An isoleucine on one of the target's β-strands sits at the heart of this site, with a mix of greasy and charged residues around it. The target is a cupin type-2 domain-containing protein from leotiomyceta, and its partner is a 70-residue minibinder.

Target: MAFSVPFTTSIFPVDMNGNADIATHDKRIASSKLGIVNPGGTVLRYVDFAPGFESMMHRTQSLDFGIVLEGSIELILDSGEKRQLFRGDCCIQRGTNHAWRNPSDQEWVRVVYVLQDSNPVHIQGKPLKEYLGRSAGELPASGNER

Starting binder: MFRLTELEINPSSAVATLSFRDDRGRERKIIIVDPVDEETSAEEFLDLTFSFAPSLSPDDSDYSLKVTSS

Predicted starting complex, target first:
Amino acid sequence: MAFSVPFTTSIFPVDMNGNADIATHDKRIASSKLGIVNPGGTVLRYVDFAPGFESMMHRTQSLDFGIVLEGSIELILDSGEKRQLFRGDCCIQRGTNHAWRNPSDQEWVRVVYVLQDSNPVHIQGKPLKEYLGRSAGELPASGNER
Amino acid sequence: MFRLTELEINPSSAVATLSFRDDRGRERKIIIVDPVDEETSAEEFLDLTFSFAPSLSPDDSDYSLKVTSS
């Protein structure tokens, strides 16, 4: 699995005057403290999934749009449900614990994500928290729990 | 032009799949996944997912509804 982050935002509404949005993004990237979610804003992220790769189950405190650009990918929920997404299909991820699997043993998959900072979802009075599993330490914590 | 052809929900797993078909017969899906809340009824979950359907295809009147939980 490889990924890139072409852009982030850190406030809404975004202020593009004087390239303030670009300056803030550059500072955020240079800090090396960016997690999966950017507090107060968004992360635009491209992810390339190697043949046969399966991510760990994880949750972020965010509303995510995921759109398949190349290949097809399997969404795996902690309920055991699985859904296959083909090129052009979209997932609206509302803070679930989930994994992504490239079911092809030959082809790469590319997905673009827009991760939007969210208030926590409460289930039975308790907030759902960020959970990165064994990926803890590969990326910083997002720092957006509240 | 995309037309909604199927709305499938599984309230016990909190997943909805909206299937659309364009004028060339190609399928597109929007999959909406929500955290499971056992206190949410099937009707409440259906109402939630219906909010996504009108915004995507207001002209659709001929789609199938499939519910896979009690």

Every structure here, and every verdict on binding, comes from computation rather than measurement.

At the start, the binder's third strand pairs with the target through backbone hydrogen bonds from Lys29, Ile31 and Val33 to target Cys90, Ile92 and Arg94. Binder Ile30, Ile32 and Phe52 gather around that central isoleucine, Ile92. Each mutant is made from the baseline, the best design so far, and compared with it. Mutations are always in the binder, and residues numbered above 70 always belong to the target.

## T17A and R28M

What happens to predicted affinity when T17A and R28M enter the binder?

Result: It holds steady. Position 17, on the second strand, only grazes target Arg83 as either threonine or alanine. On the third strand, Arg28 rests against target Gly88, while methionine merely brushes Gly88 and Asp89. Neither original side chain seems essential, and the baseline stays.

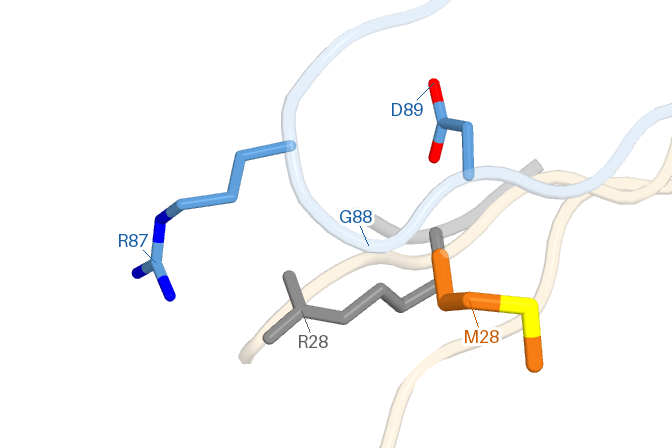
R28M beside target Arg87, Gly88 and Asp89, with the old side chain gray, the new one orange and the target's residues blue. In every panel, a dashed line is a polar contact in that particular model; the discussion ignores those that don't recur across predictions.

## I30R and D34Q

Is pairing I30R with D34Q favourable or unfavourable for binding?

Result: Unfavourable, by prediction. Arg30 still lies against target Ile92 and also reaches Cys90, but it brings a charge to a hydrophobic patch. In the following loop, Gln34 trades aspartate's salt bridge with target Arg94 for a hydrogen bond. Either change could be costly, and neither is kept.

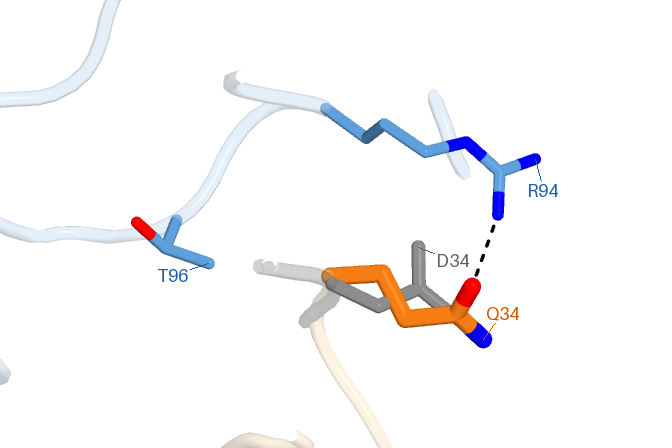
D34Q beside target Arg94 and Thr96.

## E8Y and E27K

True or false: E8Y with E27K would boost affinity?

Result: False; modelled affinity stays level. On the first strand, Glu8 hardly reaches target Arg83, whereas tyrosine leans on it and hydrogen-bonds to Glu81. Position 27 only skims target Asp89, whichever charge it carries. The added contacts bring no clear benefit, so the baseline stands.

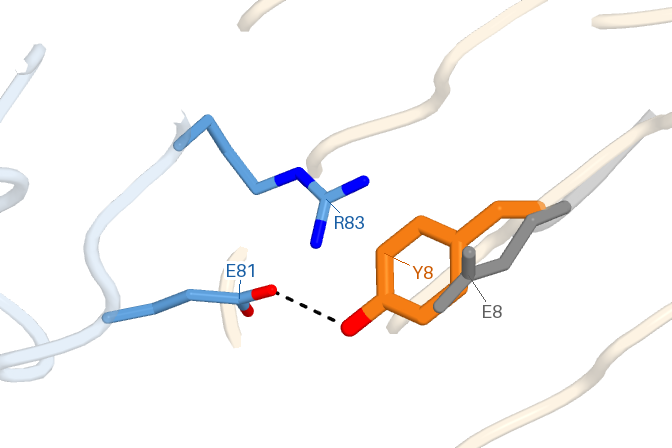
E8Y with target Glu81 and Arg83.

## R28A and D37S

What is the expected affinity change for R28A with D37S?

Result: A decrease. Ala28 loses most of arginine's contact with target Gly88, while loop residue 37 keeps touching Ile123. Methionine loosened the same Gly88 contact without apparent harm, so the contacts don't explain this drop. The pair is discarded.

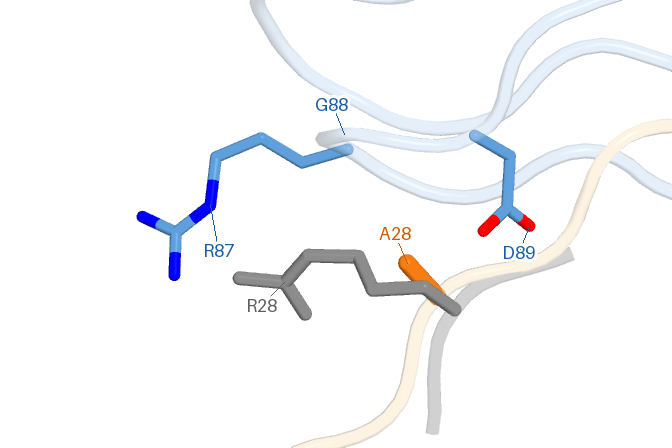
R28A near target Arg87, Gly88 and Asp89.

## S13G and E39D

How does affinity respond to the loop mutations S13G and E39D?

Result: It is predicted to hold steady. Ser13 sits against target Glu81, but glycine, lacking a side chain, only grazes that area. The shorter Asp39 gives up a faint contact with target Gln124. Both losses seem tolerable, and the baseline is unchanged.

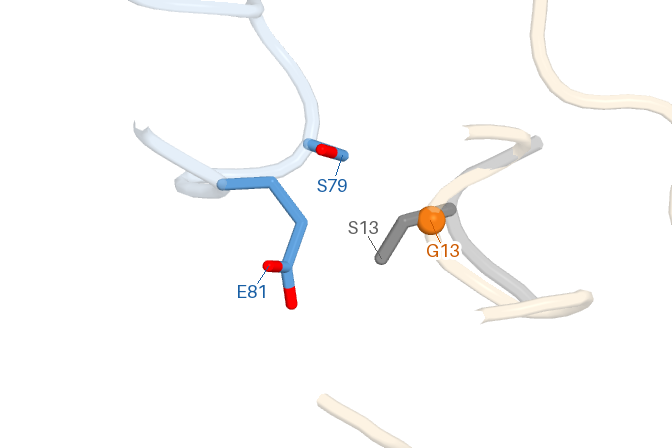
S13G next to target Ser79 and Glu81.

## K29Y

Does K29Y favour or disfavour binding?

Result: It strongly disfavours predicted binding and is dropped. Besides pairing its backbone with the target, Lys29 forms a salt bridge with Asp89 and a hydrogen bond to the backbone of Gln84. The mutant cannot be placed reliably on the target, so its contacts are unknown. A bulky, neutral ring probably cannot replace lysine's flexible reach and positive tip.

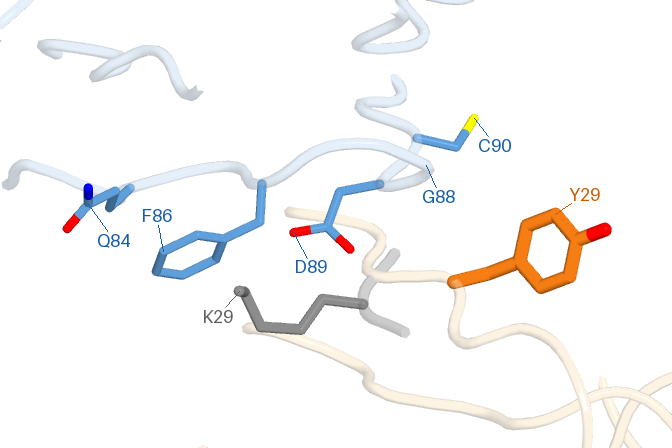
K29Y among target Gln84, Phe86, Gly88, Asp89 and Cys90.

## E27R and K29Y

True or false: combining E27R with K29Y would raise affinity?

Result: False; computed affinity falls sharply, again without a trustworthy bound structure. Glu27 lies just within reach of target Asp89, but a positive charge at that position apparently cannot make up for losing Lys29. The starting design remains the baseline.

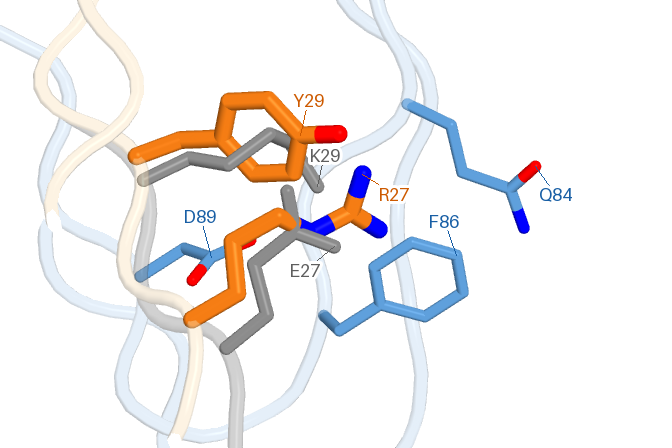
K29Y and E27R with target Gln84, Phe86 and Asp89.

## I32T and E38F

What affinity change is expected from I32T with E38F?

Result: A large decrease, so neither is kept. In the baseline, Ile32 presses against target Ile92 and loop residue Glu38 brushes Gln124. The mutant's placement is too uncertain to read. Polar threonine may suit the greasy Ile92 poorly, though the new phenylalanine could also contribute.

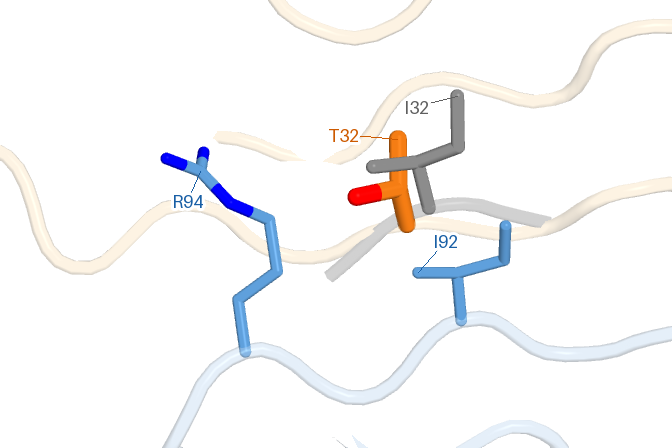
I32T beside target Ile92 and Arg94.

## I30L and V36R

What happens to affinity when the binder takes on I30L and V36R?

Result: Predicted affinity rises. Leu30 keeps the contact with target Ile92 and adds Cys90. In the loop, Val36 scarcely meets target Ile123, whereas arginine forms a salt bridge with Asp78 and lies against Ser79. The new charge pair is a plausible cause, though this mutant alone cannot separate the two mutations. Both enter the baseline.

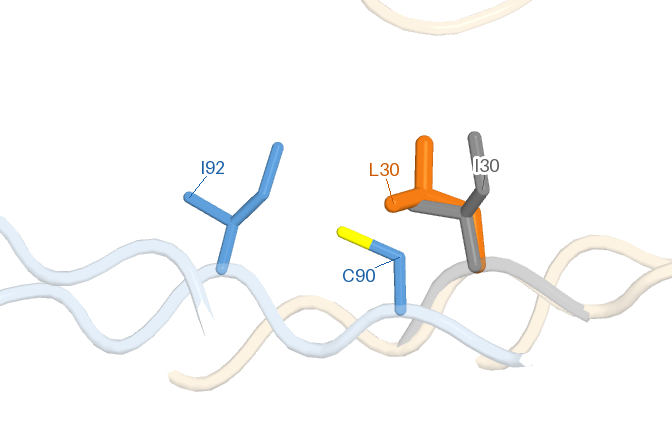
I30L with target Cys90 and Ile92.

## S13A

Is S13A favourable or unfavourable for binding?

Result: Favourable in the prediction, and it joins the baseline. Alanine gives up serine's hydrogen bond to target Ser79 but stays against Glu81, which gains a hydrogen bond from binder Ser70. Since the earlier glycine mutant brought no gain, a methyl group may offer a useful balance, preserving contact without a hydroxyl to accommodate.

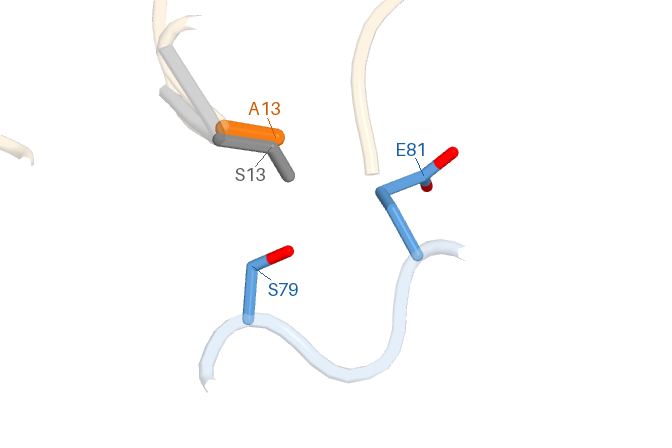
S13A near target Ser79 and Glu81.

## D34V and S70A

True or false: D34V with S70A would strengthen binding?

Result: False; modelled affinity goes down. Val34 still touches target Arg94 but cannot form aspartate's salt bridge. At the binder's tail, Ala70 loses serine's hydrogen bond to target Glu81, and binder Asn10 loses its bond there too. Losses at either site could explain the decline, and the baseline stays.

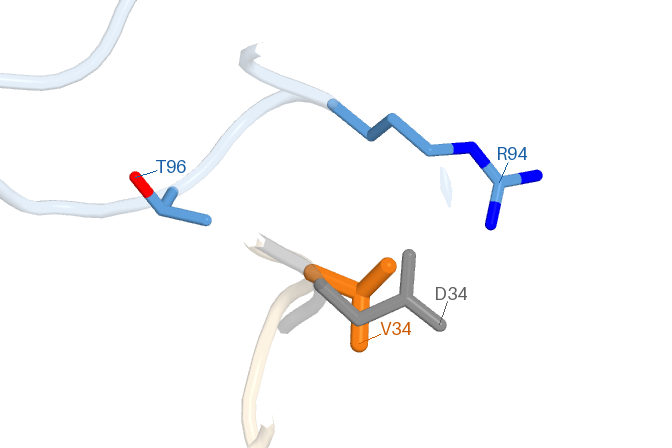
D34V next to target Arg94 and Thr96.

## I32M and L48F

What is the expected effect on affinity of I32M with L48F?

Result: A large decrease. Met32 still contacts target Ile92, and Phe48, on the binder's helix, presses on Arg94 where leucine only grazed it. Meanwhile, binder Pro35 loses target Ile123, and Asn10 loses its hydrogen bond to Glu81. The longer or bulkier side chains may nudge the interface out of position. Neither is retained.

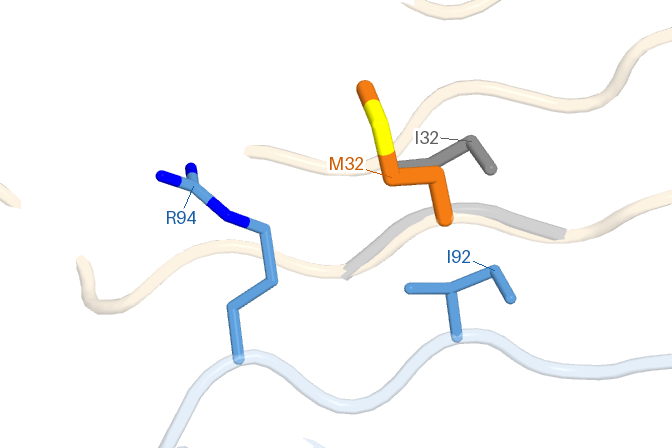
I32M with target Ile92 and Arg94.

## I32V and D34Q

Where does affinity go when I32V and D34Q are introduced?

Result: Up, according to the prediction, making this the new baseline. Valine keeps isoleucine's strand-friendly branching and its contact with target Ile92 in a smaller package. Gln34 hydrogen-bonds to target Arg94 in place of the salt bridge, while binder Val33 gains contact with Leu75 and Pro35 with Gly95. The segment may settle more snugly, though neither mutation can claim sole credit. D34Q also appeared in the losing pair with I30R, which casts suspicion on that arginine.

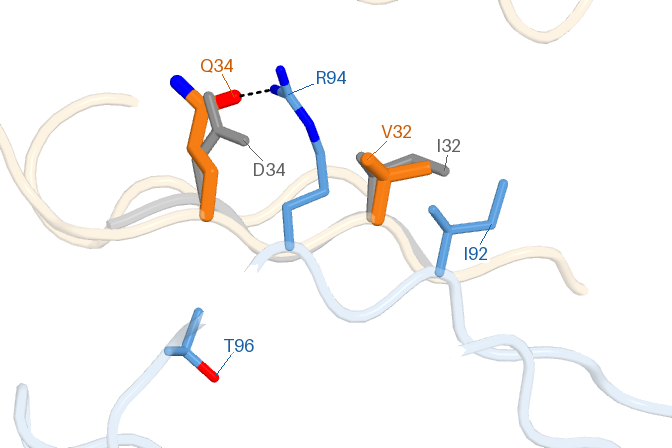
D34Q and I32V beside target Ile92, Arg94 and Thr96.

## A13Q and P35V

Do A13Q and P35V together help or hinder binding?

Result: They greatly hinder predicted binding and are dropped. Gln13 stays against target Glu81 and adds a hydrogen bond to Ser79, but binder Ser70 loses its bond to Glu81. Val35 keeps proline's contacts with target Gly95, Val121, Ile123 and Leu128, losing Thr96. These shifts look small for such a drop. Proline's ring may hold the loop in shape, or glutamine may crowd its site.

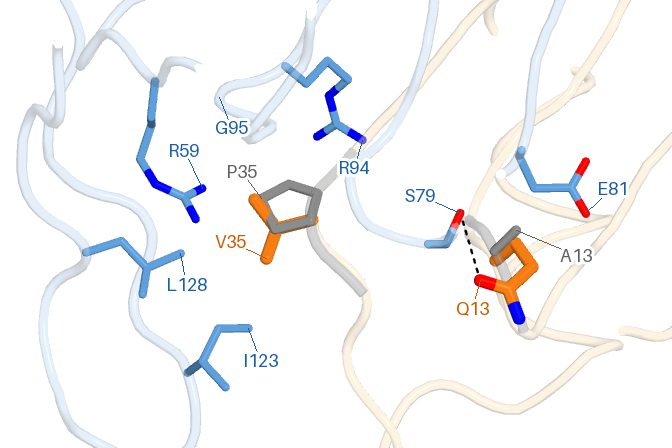
P35V and A13Q with target residues including Ser79, Glu81, Gly95, Ile123 and Leu128.

## L30I

True or false: the reversion L30I would boost affinity?

Result: False; computed affinity stays level, so Leu30 remains. Isoleucine keeps the contact with target Ile92 and lets go of Cys90 at no evident cost. This suggests that V36R supplied most of the earlier gain it shared with I30L.

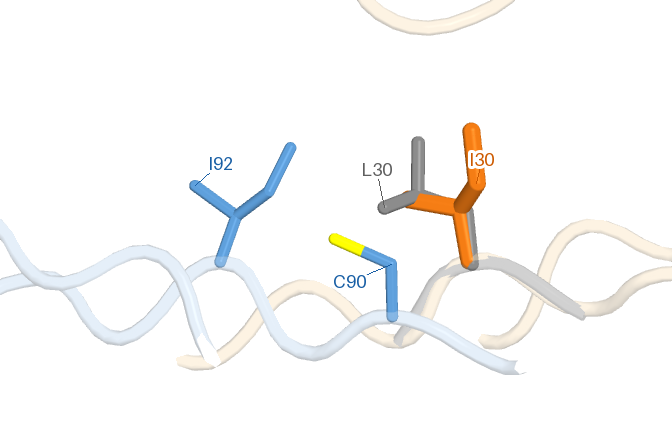
L30I near target Cys90 and Ile92.

## T17G

What change in affinity is expected for T17G?

Result: A decrease, and threonine stays. Glycine loses a faint contact with target Arg83, and the salt bridge between binder Lys29 and target Asp89 also disappears. Alanine was tolerated here alongside R28M, so glycine's flexibility may be the problem, loosening the binder's sheet behind the interface.

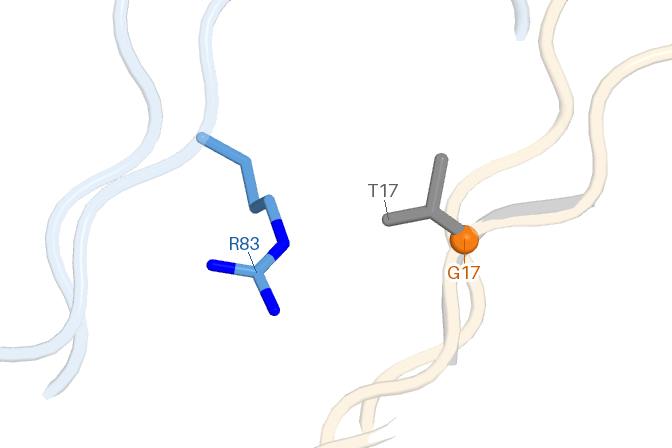
T17G beside target Arg83.

## What this target wants

The best design carries S13A, I30L, I32V, D34Q and V36R. It is predicted to bind far better than the start, and its interface is modelled with confidence.

Final binder: MFRLTELEINPSAAVATLSFRDDRGRERKLIVVQPRDEETSAEEFLDLTFSFAPSLSPDDSDYSLKVTSS

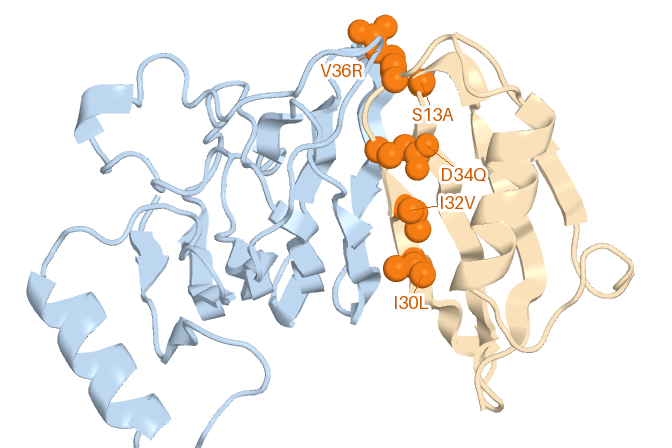
The final complex, with the target pale blue, the binder pale orange and side chains that differ from the start as orange spheres.

The predictions favour a binder strand, residues 29 to 33, that pairs with the target's backbone from Cys90 to Arg94. They favour lysine at 29 for target Asp89, and compact hydrophobic side chains around Ile92: leucine or isoleucine at 30, and valine or isoleucine at 32. Binder Val15, Ile31, Val33 and Phe52 add nonpolar contacts, though none was varied.

In the loops, the preferred combination is alanine at 13 against target Glu81, a polar partner for Arg94 at 34, proline at 35 against Val121, Ile123 and Leu128, and arginine at 36 for Asp78.

The predictions argue most directly against tyrosine at 29 and glycine at 17. Paired mutations also suggest avoiding arginine at 30, polar or longer side chains at 32, and valine at 34 or 35. Extra contacts alone do not guarantee better predicted binding.